# Side-chain replacements in an antibody Fv against a Microbacteriaceae methyltransferase

The target is a methyltransferase from Microbacteriaceae, possibly a single domain of it: MMDNTGTWVAVGPAGAVGSIRRASDGFHVELYGRRGRGGTYPSLETAKGAVHAALGPLADRPEFRAH

The starting Fv, numbered sequentially along each chain (heavy H:, light L:, with target residues unprefixed), is: VH: QVQLQQSGAELARPGASVKLSCKASGYTFTNQDIQWLKQRPGQGLEWIGAIDPKSGTTKFTQKFKDKATLTADKSSTTAYMQLSSLASEDSAVYYCARNADDVPGLAYWGQGTTLTVSS VL: QAVVTQESALTTSPGETVTLTCRSSTGAVTGGQAANWVQEKPDHLFTGLIGGIILRAPGVPARFSGSLIGDKAALIITGAQTEDEAIYFCALFIDNHYVFGGGTKLTVL

Co-folded model of the target and the binder:
Amino acid sequence: MMDNTGTWVAVGPAGAVGSIRRASDGFHVELYGRRGRGGTYPSLETAKGAVHAALGPLADRPEFRAH
Amino acid sequence: QVQLQQSGAELARPGASVKLSCKASGYTFTNQDIQWLKQRPGQGLEWIGAIDPKSGTTKFTQKFKDKATLTADKSSTTAYMQLSSLASEDSAVYYCARNADDVPGLAYWGQGTTLTVSS
Amino acid sequence: QAVVTQESALTTSPGETVTLTCRSSTGAVTGGQAANWVQEKPDHLFTGLIGGIILRAPGVPARFSGSLIGDKAALIITGAQTEDEAIYFCALFIDNHYVFGGGTKLTVL
């Protein structure tokens, strides 16, 4: 799946908290509201987990909505 | 440079309370959660809880929800953990930790505070 | 009630590649468990190495990497050095907190 495109939006209780974009080098995570970058992950499942873990233990796992 | 400087060793009696501190420097204190961990010989590491210094929101595991209280003082950039009703199983080394900006988890650790509970 | 399991001890030599593994009692380690690897050196000196399964913390040498291998999380040290002798803990993000393994004592001879 090296050349796939696709975007997922992570949605928390107060709205979007981040996104995942598929690219040729993996899944790019972006987090809103904090200044840290999200990194690039080899799979969608790993990227979703990274989003939740980056929100930290005080945040519920967000819903991921495909575009 | 991120640093988490913890308070010195504590000696306490059963039934007492103790308040451990974690002074943060080298970053904006309210930008990152502070997580707390316990290490006993032979018991490994246990996650206690976390605090968001901005909002004061906390979370604990079931084991520690009635044992620990977490607070944060923005003006001194210090997080605190109070342990109550101390017993011998509370003797341990306690750590504060935080994630790196771009890396979730436990990148930066304090040096630990040893608590000894004895009569 | 997840239990995280690691090798209790591993021995390697300078220059060798060594792999430490991390297993969950609840099944295969998932991406959502966002494995974290930390190093403990004497006396109680903890340093985070890897978070989010693959992300190297700032200042961590490039010989340390993380991945999923089969149903486990893994820490790979490519070209181990004598200073890598330490205890390595895996932590999995489960129910919004970290559950730690028992640690792996790595000896470098």

All structures and effects on binding described here are computed by a model, not measured.

## Trial 1: L:A34G

Replacing L:A34 in CDR-L1 with glycine is predicted to worsen binding. The alanine grazes helix residues G49 and A53, whereas glycine keeps no steady contact. Nearby, L:F93 loses H52, A53 and G56, although H:K59 gains contacts with P57 and L58. The methyl group may help seat the light chain against the helix.

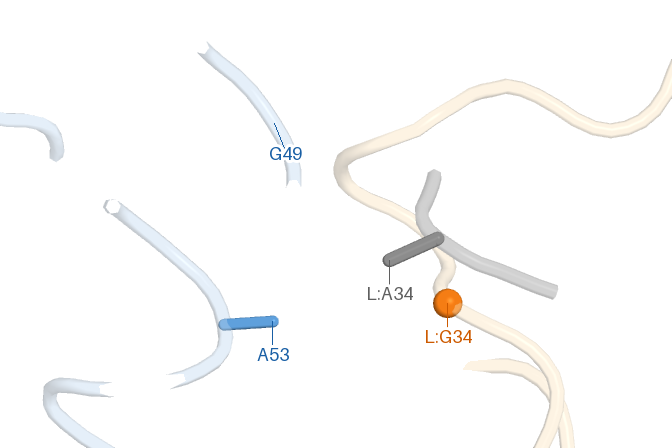
L:A34G near G49 and A53, with the old side chain in gray, the new one in orange and target residues in blue. Only one of the repeated predictions is pictured each time, with dashes for its possible hydrogen bonds; a bond that most other predictions lack is treated as absent in the text.

## Trial 2: H:T57V

With H:T57V in CDR-H2, the design ranks about the same. Threonine and the similarly shaped valine both only brush L58, so the hydroxyl appears to matter little. The starting design remains the current lead.

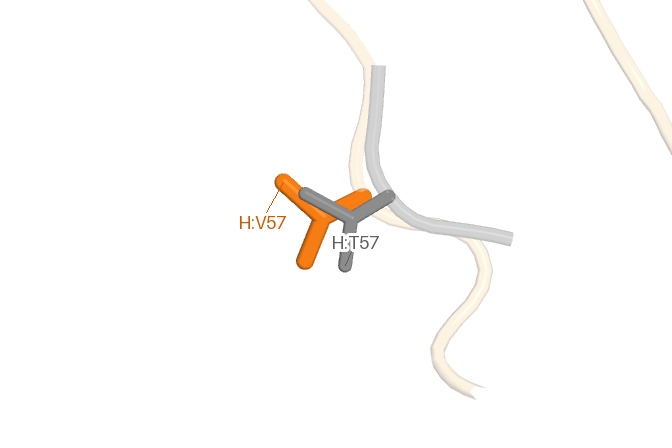
H:T57V, with no target residue close enough to be drawn.

## Trial 3: L:G31Y

The predicted effect of L:G31Y in CDR-L1 is negative. Glycine lies lightly against E45, T46, G49 and A50, while tyrosine rests against Y41, P42 and T46. The added contact does not pay, perhaps because the ring prevents the loop from approaching the helix as before.

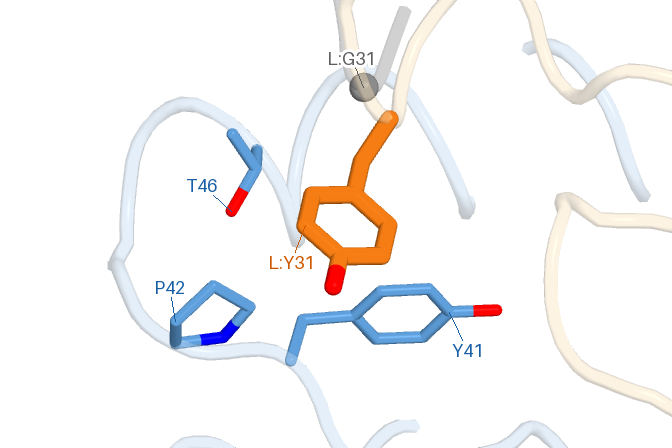
L:G31Y with Y41, P42 and T46, the old binder laid onto the new pose.

## Trial 4: H:K59Y

H:K59Y in CDR-H2 makes the Fv far less likely to bind, by the model. The lysine skirts P57 and L58, but the tyrosine variant cannot be placed reliably. A rigid ring may fit poorly where a flexible, charged chain lay, though such faint original contacts do not explain so large a loss.

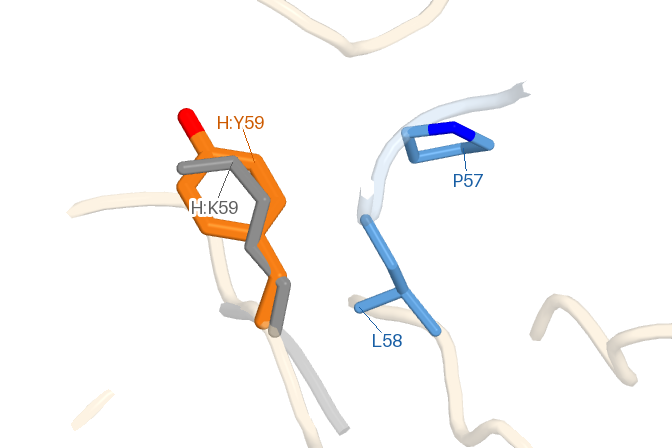
H:K59Y beside P57 and L58.

## Trial 5: H:D102L, L:G52D and L:F93M

Together, H:D102L, L:G52D and L:F93M rank far worse, and leave the binding mode uncertain. In the current lead, H:D102 in CDR-H3 forms a salt bridge with R37 and a hydrogen bond to its backbone, neither of which a leucine side chain can supply. L:G52 in CDR-L2 sits near Y41 and T46, while L:F93 in CDR-L3 covers H52, A53, G56 and P57. Any of the replacements could be responsible.

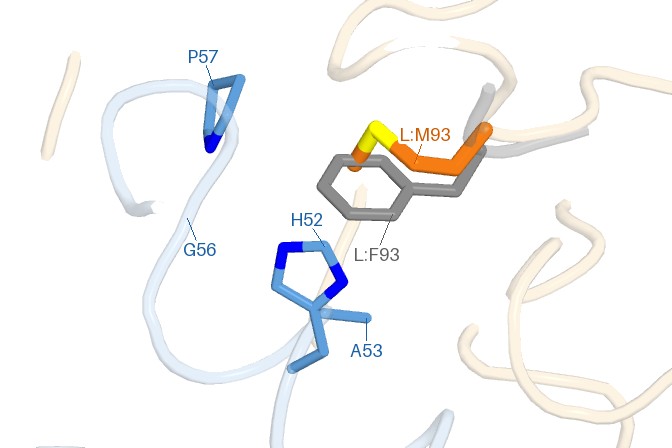
L:F93M with H52, A53, G56 and P57.

## Trial 6: H:D33W, H:I51M and H:T57E

Predicted binding is much worse with H:D33W, H:I51M and H:T57E, and no dependable pose emerges. H:D33 in CDR-H1 originally leans against L58, which the two CDR-H2 residues only graze. Added bulk or a relocated negative charge could disturb this pocket, but the effects cannot be separated.

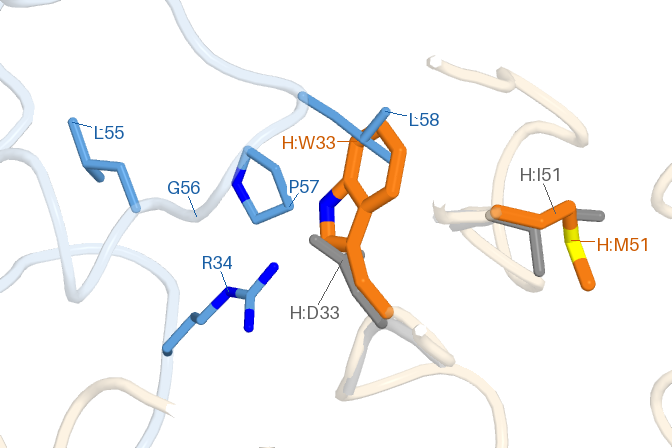
H:D33W and H:I51M near R34, L55, G56, P57 and L58, the variant laid onto the earlier design's pose.

## Trial 7: L:I54A, L:L55S and L:Y98M

The combination of L:I54A, L:L55S and L:Y98M also ranks far worse. L:I54 and L:L55 in CDR-L2 lie against Y41 on a target strand, and L:Y98 in CDR-L3 brushes A53. The model finds no convincing placement for the variant. Stripping hydrophobic surface from around Y41 is a plausible cause, though not an isolated one.

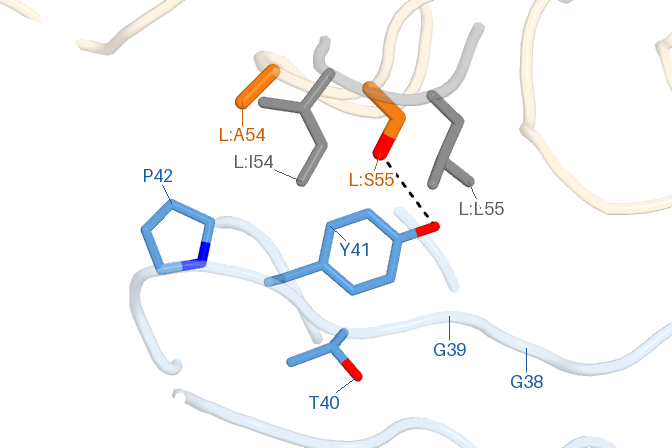
L:L55S and L:I54A beside G38, G39, T40, Y41 and P42.

## Trial 8: H:T58M, L:F93H and L:N96V

With H:T58M, L:F93H and L:N96V, the Fv is predicted to bind worse. Position H:58 stays marginal to L58, but both CDR-L3 positions are reduced to glancing contact with P57. The broad phenylalanine contact disappears, as do the hydrogen bonds from L:N96 to H52 and the backbone of P57 and A59, which valine's side chain cannot make. New H:K59 interactions with L58 and D60, including a salt bridge, apparently fail to compensate.

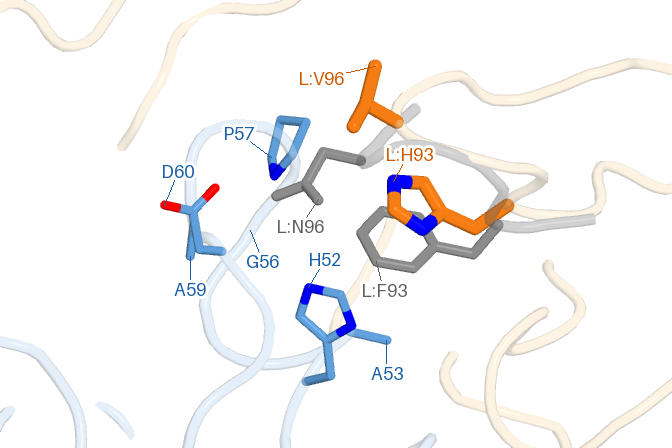
L:F93H and L:N96V with H52, A53, G56, P57, A59 and D60.

## Trial 9: H:N31A

H:N31A in CDR-H1 leaves predicted binding essentially unchanged. Both side chains are only on the fringe of R34, suggesting that the amide contributes little. The replacement is not kept.

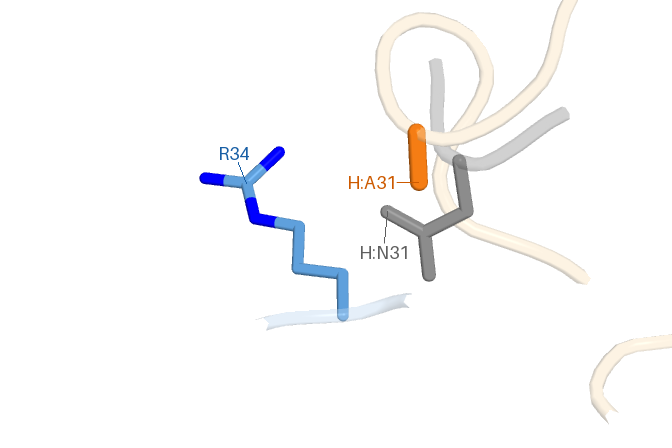
H:N31A near R34.

## Trial 10: L:G32L

The predicted effect of L:G32L in CDR-L1 is neutral. Glycine skims E45 and G49, and leucine makes firmer contact with E45. There seems to be room here, but a hydrocarbon may gain little from a charged neighbor. The current lead stands.

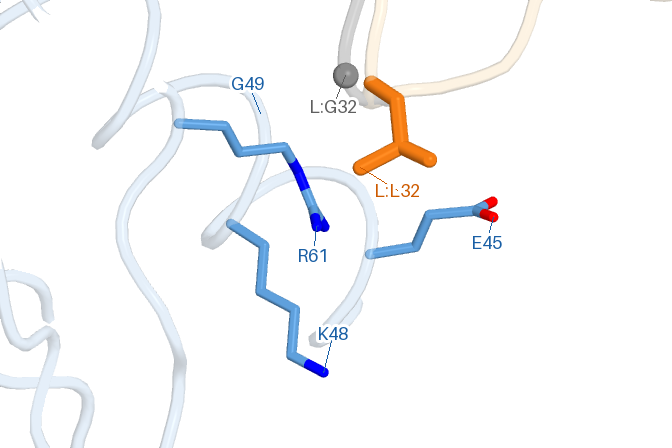
L:G32L with E45, K48, G49 and R61.

## Trial 11: L:F93N

On its own, L:F93N ranks far worse. Where phenylalanine spans the end of the helix and the following loop, asparagine scarcely reaches H52 and P57. L:N96 also loses its hold on P57 and A59, while L:G31 gains a hydrogen bond to E45 and L:A34 closes on A53. The ring probably both covers this surface and helps position the rest of CDR-L3.

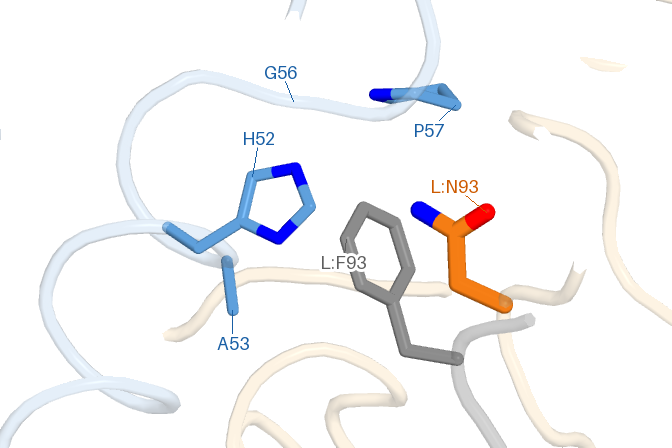
L:F93N with H52, A53, G56 and P57.

## Trial 12: H:D52N

H:D52N in CDR-H2 is predicted to bind better and becomes the current lead. Either residue only grazes L58, so direct contact does not explain the gain. Elsewhere, H:N99 acquires a hydrogen bond to the A53 backbone and H:P104 meets A50, while H:A50 loses L58. Removing a negative charge near a hydrophobic residue may let the heavy chain settle more favorably.

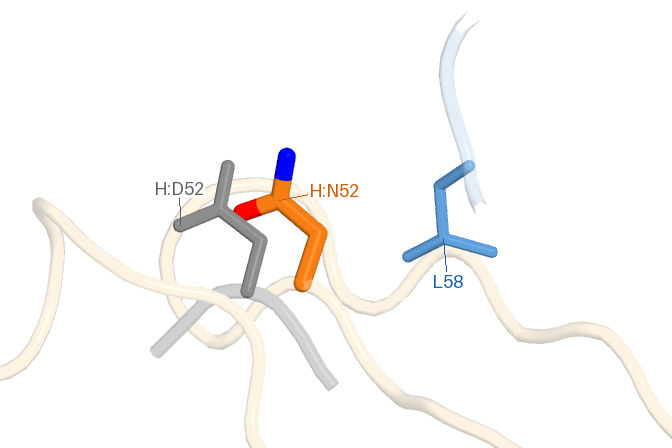
H:D52N beside L58.

## Trial 13: L:G32A, L:I54P and L:Y98F

Adding L:G32A, L:I54P and L:Y98F makes binding much less likely, by the model. The pose shifts: alanine meets G49, but position L:54 loses Y41 and L:98 loses its light touch on A53. H:A50 trades P57 for L58, and the newly gained H:N99 and H:P104 contacts vanish. Proline may distort CDR-L2, although the other replacements could contribute.

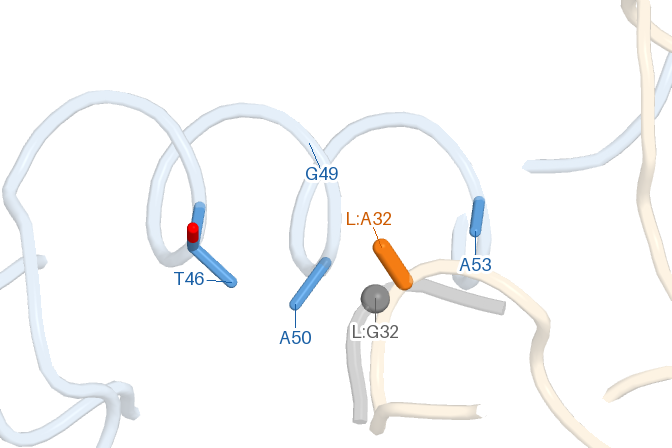
L:G32A with T46, G49, A50 and A53, the old binder laid onto the new pose.

## Trial 14: L:I53T

With L:I53T in CDR-L2, the design ranks better, and the replacement joins H:D52N in the current lead. Isoleucine presses against T46, whereas threonine only brushes it. A smaller, more polar residue may sit more comfortably beside this polar helix position, but no new contact accounts for the improvement.

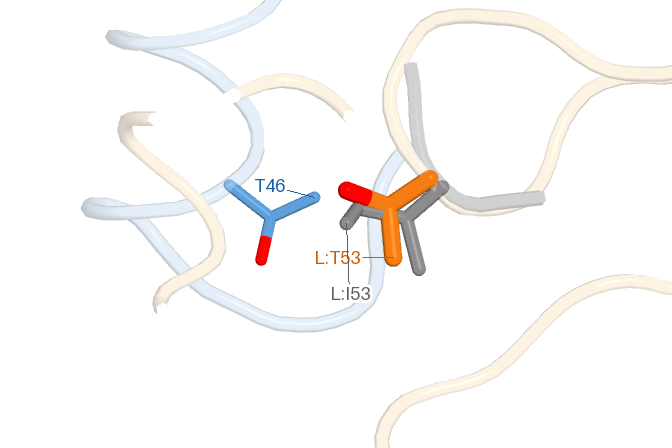
L:I53T beside T46.

## Trial 15: H:A50V, L:A28S and L:A34D

The joint predicted effect of H:A50V, L:A28S and L:A34D is positive, and all three are carried forward. Valine at H:50 in CDR-H2 reaches both P57 and L58, where alanine met only P57, a sensible match for these nonpolar residues. L:D34 settles against A53 in place of alanine's faint helix contacts, while L:28 in CDR-L1 has no steady contact before or after.

H:D102 also gains contact with G36 and R37, including a hydrogen bond between its backbone and that of R37. In exchange, H:D33 loses L58, H:Q35 loses P57 and H:N99 loses its bond to A53. No single replacement can be credited.

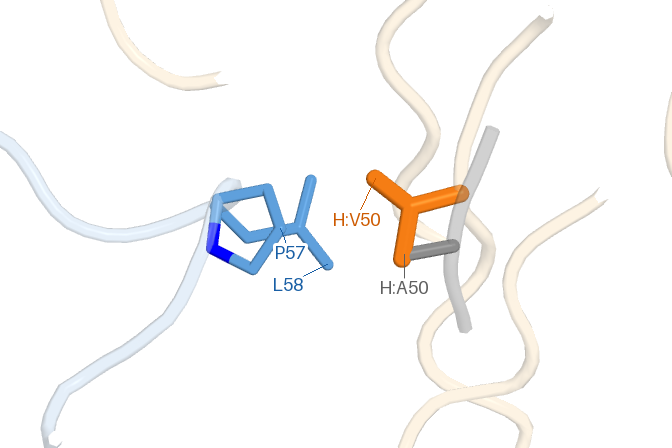
H:A50V with P57 and L58.

## Trial 16: L:G52V

L:G52V ranks worse than the current lead. Valine retains the backbone hydrogen bond that glycine now makes to Y41 and adds contact with A50, as does L:D34. However, H:D102 loses G36, H:P104 loses A53, and L:R56 loses its backbone hydrogen bond to R37. The branched side chain may act as a wedge, loosening the surrounding interface.

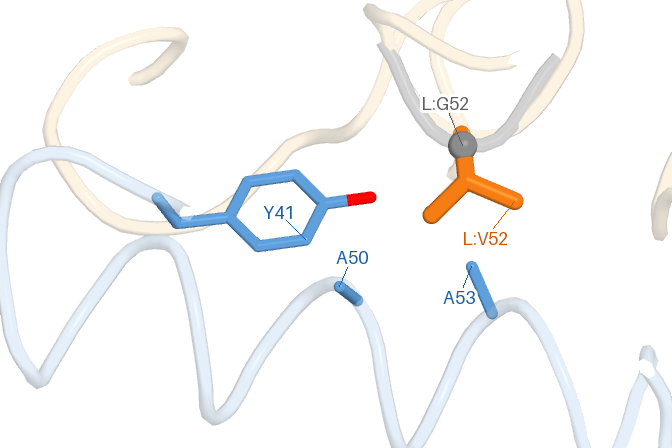
L:G52V with Y41, A50 and A53.

## Trial 17: L:D34L

Replacing L:D34 with leucine is predicted to weaken binding greatly. Aspartate contacts A53, while leucine reaches Y41, G49 and A50 instead, and the salt bridge between H:D102 and R37 is lost. Since glycine was also unfavorable here, the site may need a compact side chain that supports the helix without adding hydrophobic bulk.

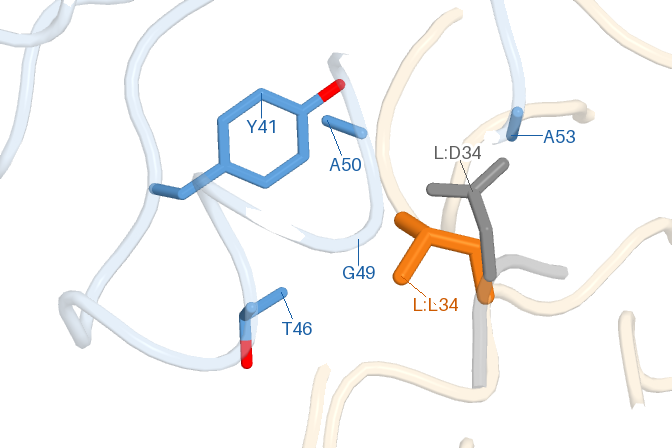
L:D34L with Y41, T46, G49, A50 and A53.

## Trial 18: L:F93W

The Fv carrying L:F93W is far less likely to bind, by the model. Tryptophan keeps P57 but gives up H52, A53 and G56. H:W47 loses P57, and R37 loses both L:L55 and its backbone bond with H:D102, although H:K59 gains P57 and L58. With smaller asparagine also unfavorable, the site appears to select for phenylalanine's particular size and shape.

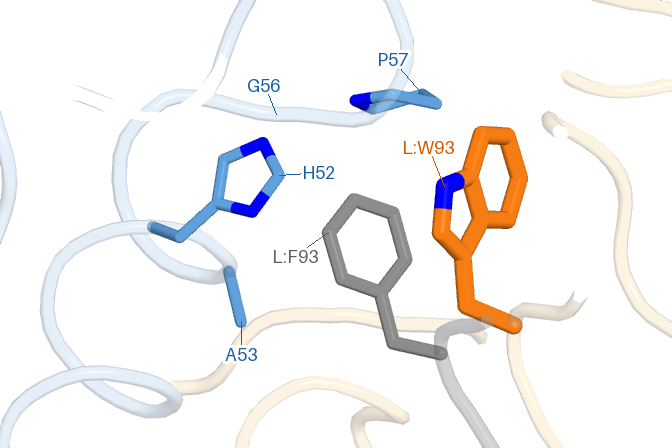
L:F93W with H52, A53, G56 and P57.

## The final design

The best design comes from trial 15 and carries H:A50V, H:D52N, L:A28S, L:A34D and L:I53T. It ranks far better than the start, and its interface is predicted with confidence.

Its sequences are: VH: QVQLQQSGAELARPGASVKLSCKASGYTFTNQDIQWLKQRPGQGLEWIGVINPKSGTTKFTQKFKDKATLTADKSSTTAYMQLSSLASEDSAVYYCARNADDVPGLAYWGQGTTLTVSS VL: QAVVTQESALTTSPGETVTLTCRSSTGSVTGGQDANWVQEKPDHLFTGLIGGTILRAPGVPARFSGSLIGDKAALIITGAQTEDEAIYFCALFIDNHYVFGGGTKLTVL

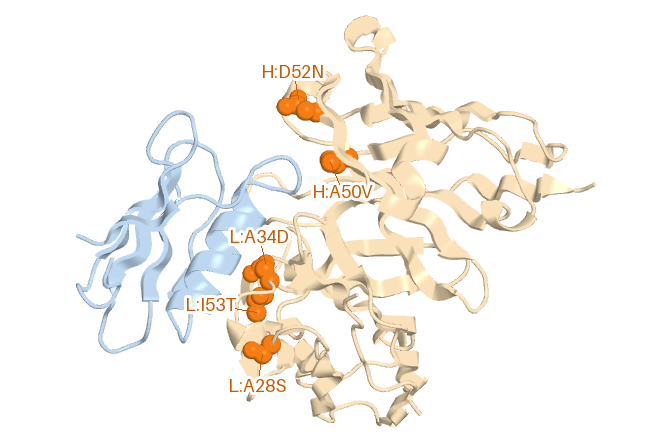
The final complex, with the target in pale blue, the binder in pale orange and side chains that differ from the start as orange spheres.

## What the target wants from a binder

The predictions favor a close fit around the end of the helix and the loop from G56 to A59. Phenylalanine at L:93 covers H52, A53, G56 and P57, while asparagine at L:96 supplies hydrogen bonds to H52 and the loop backbone. Nonpolar H:W47 and H:V50 enclose P57, with the valine extending to L58. Beside them, neutral asparagine is preferred to aspartate at H:52.

Along the helix, the model favors compact residues: H:P104 against A53 and A54, L:D34 against A53, and threonine over isoleucine at L:53. Framework residue L:L68 adds contact with P42 and T46.

At the strand and the loop before it, the favored design places hydrophobic L:I54 against G39 and Y41, and glycine at L:52 with its backbone bonded to Y41. R37 is held by acidic H:D102, the side chain of L:L55 and the backbone of L:R56. The case for H:D102, L:I54, L:L55 and L:N96 rests on modelled contacts and combined replacements only.

The predictions argue against tyrosine at L:31 or H:59, valine at L:52, glycine or leucine at L:34, and asparagine or tryptophan at L:93. The peripheral replacements H:N31A, H:T57V and L:G32L make little difference. Extra local contact is not enough for a predicted gain, particularly when it comes at the expense of contacts with R37 or the surface from H52 to P57.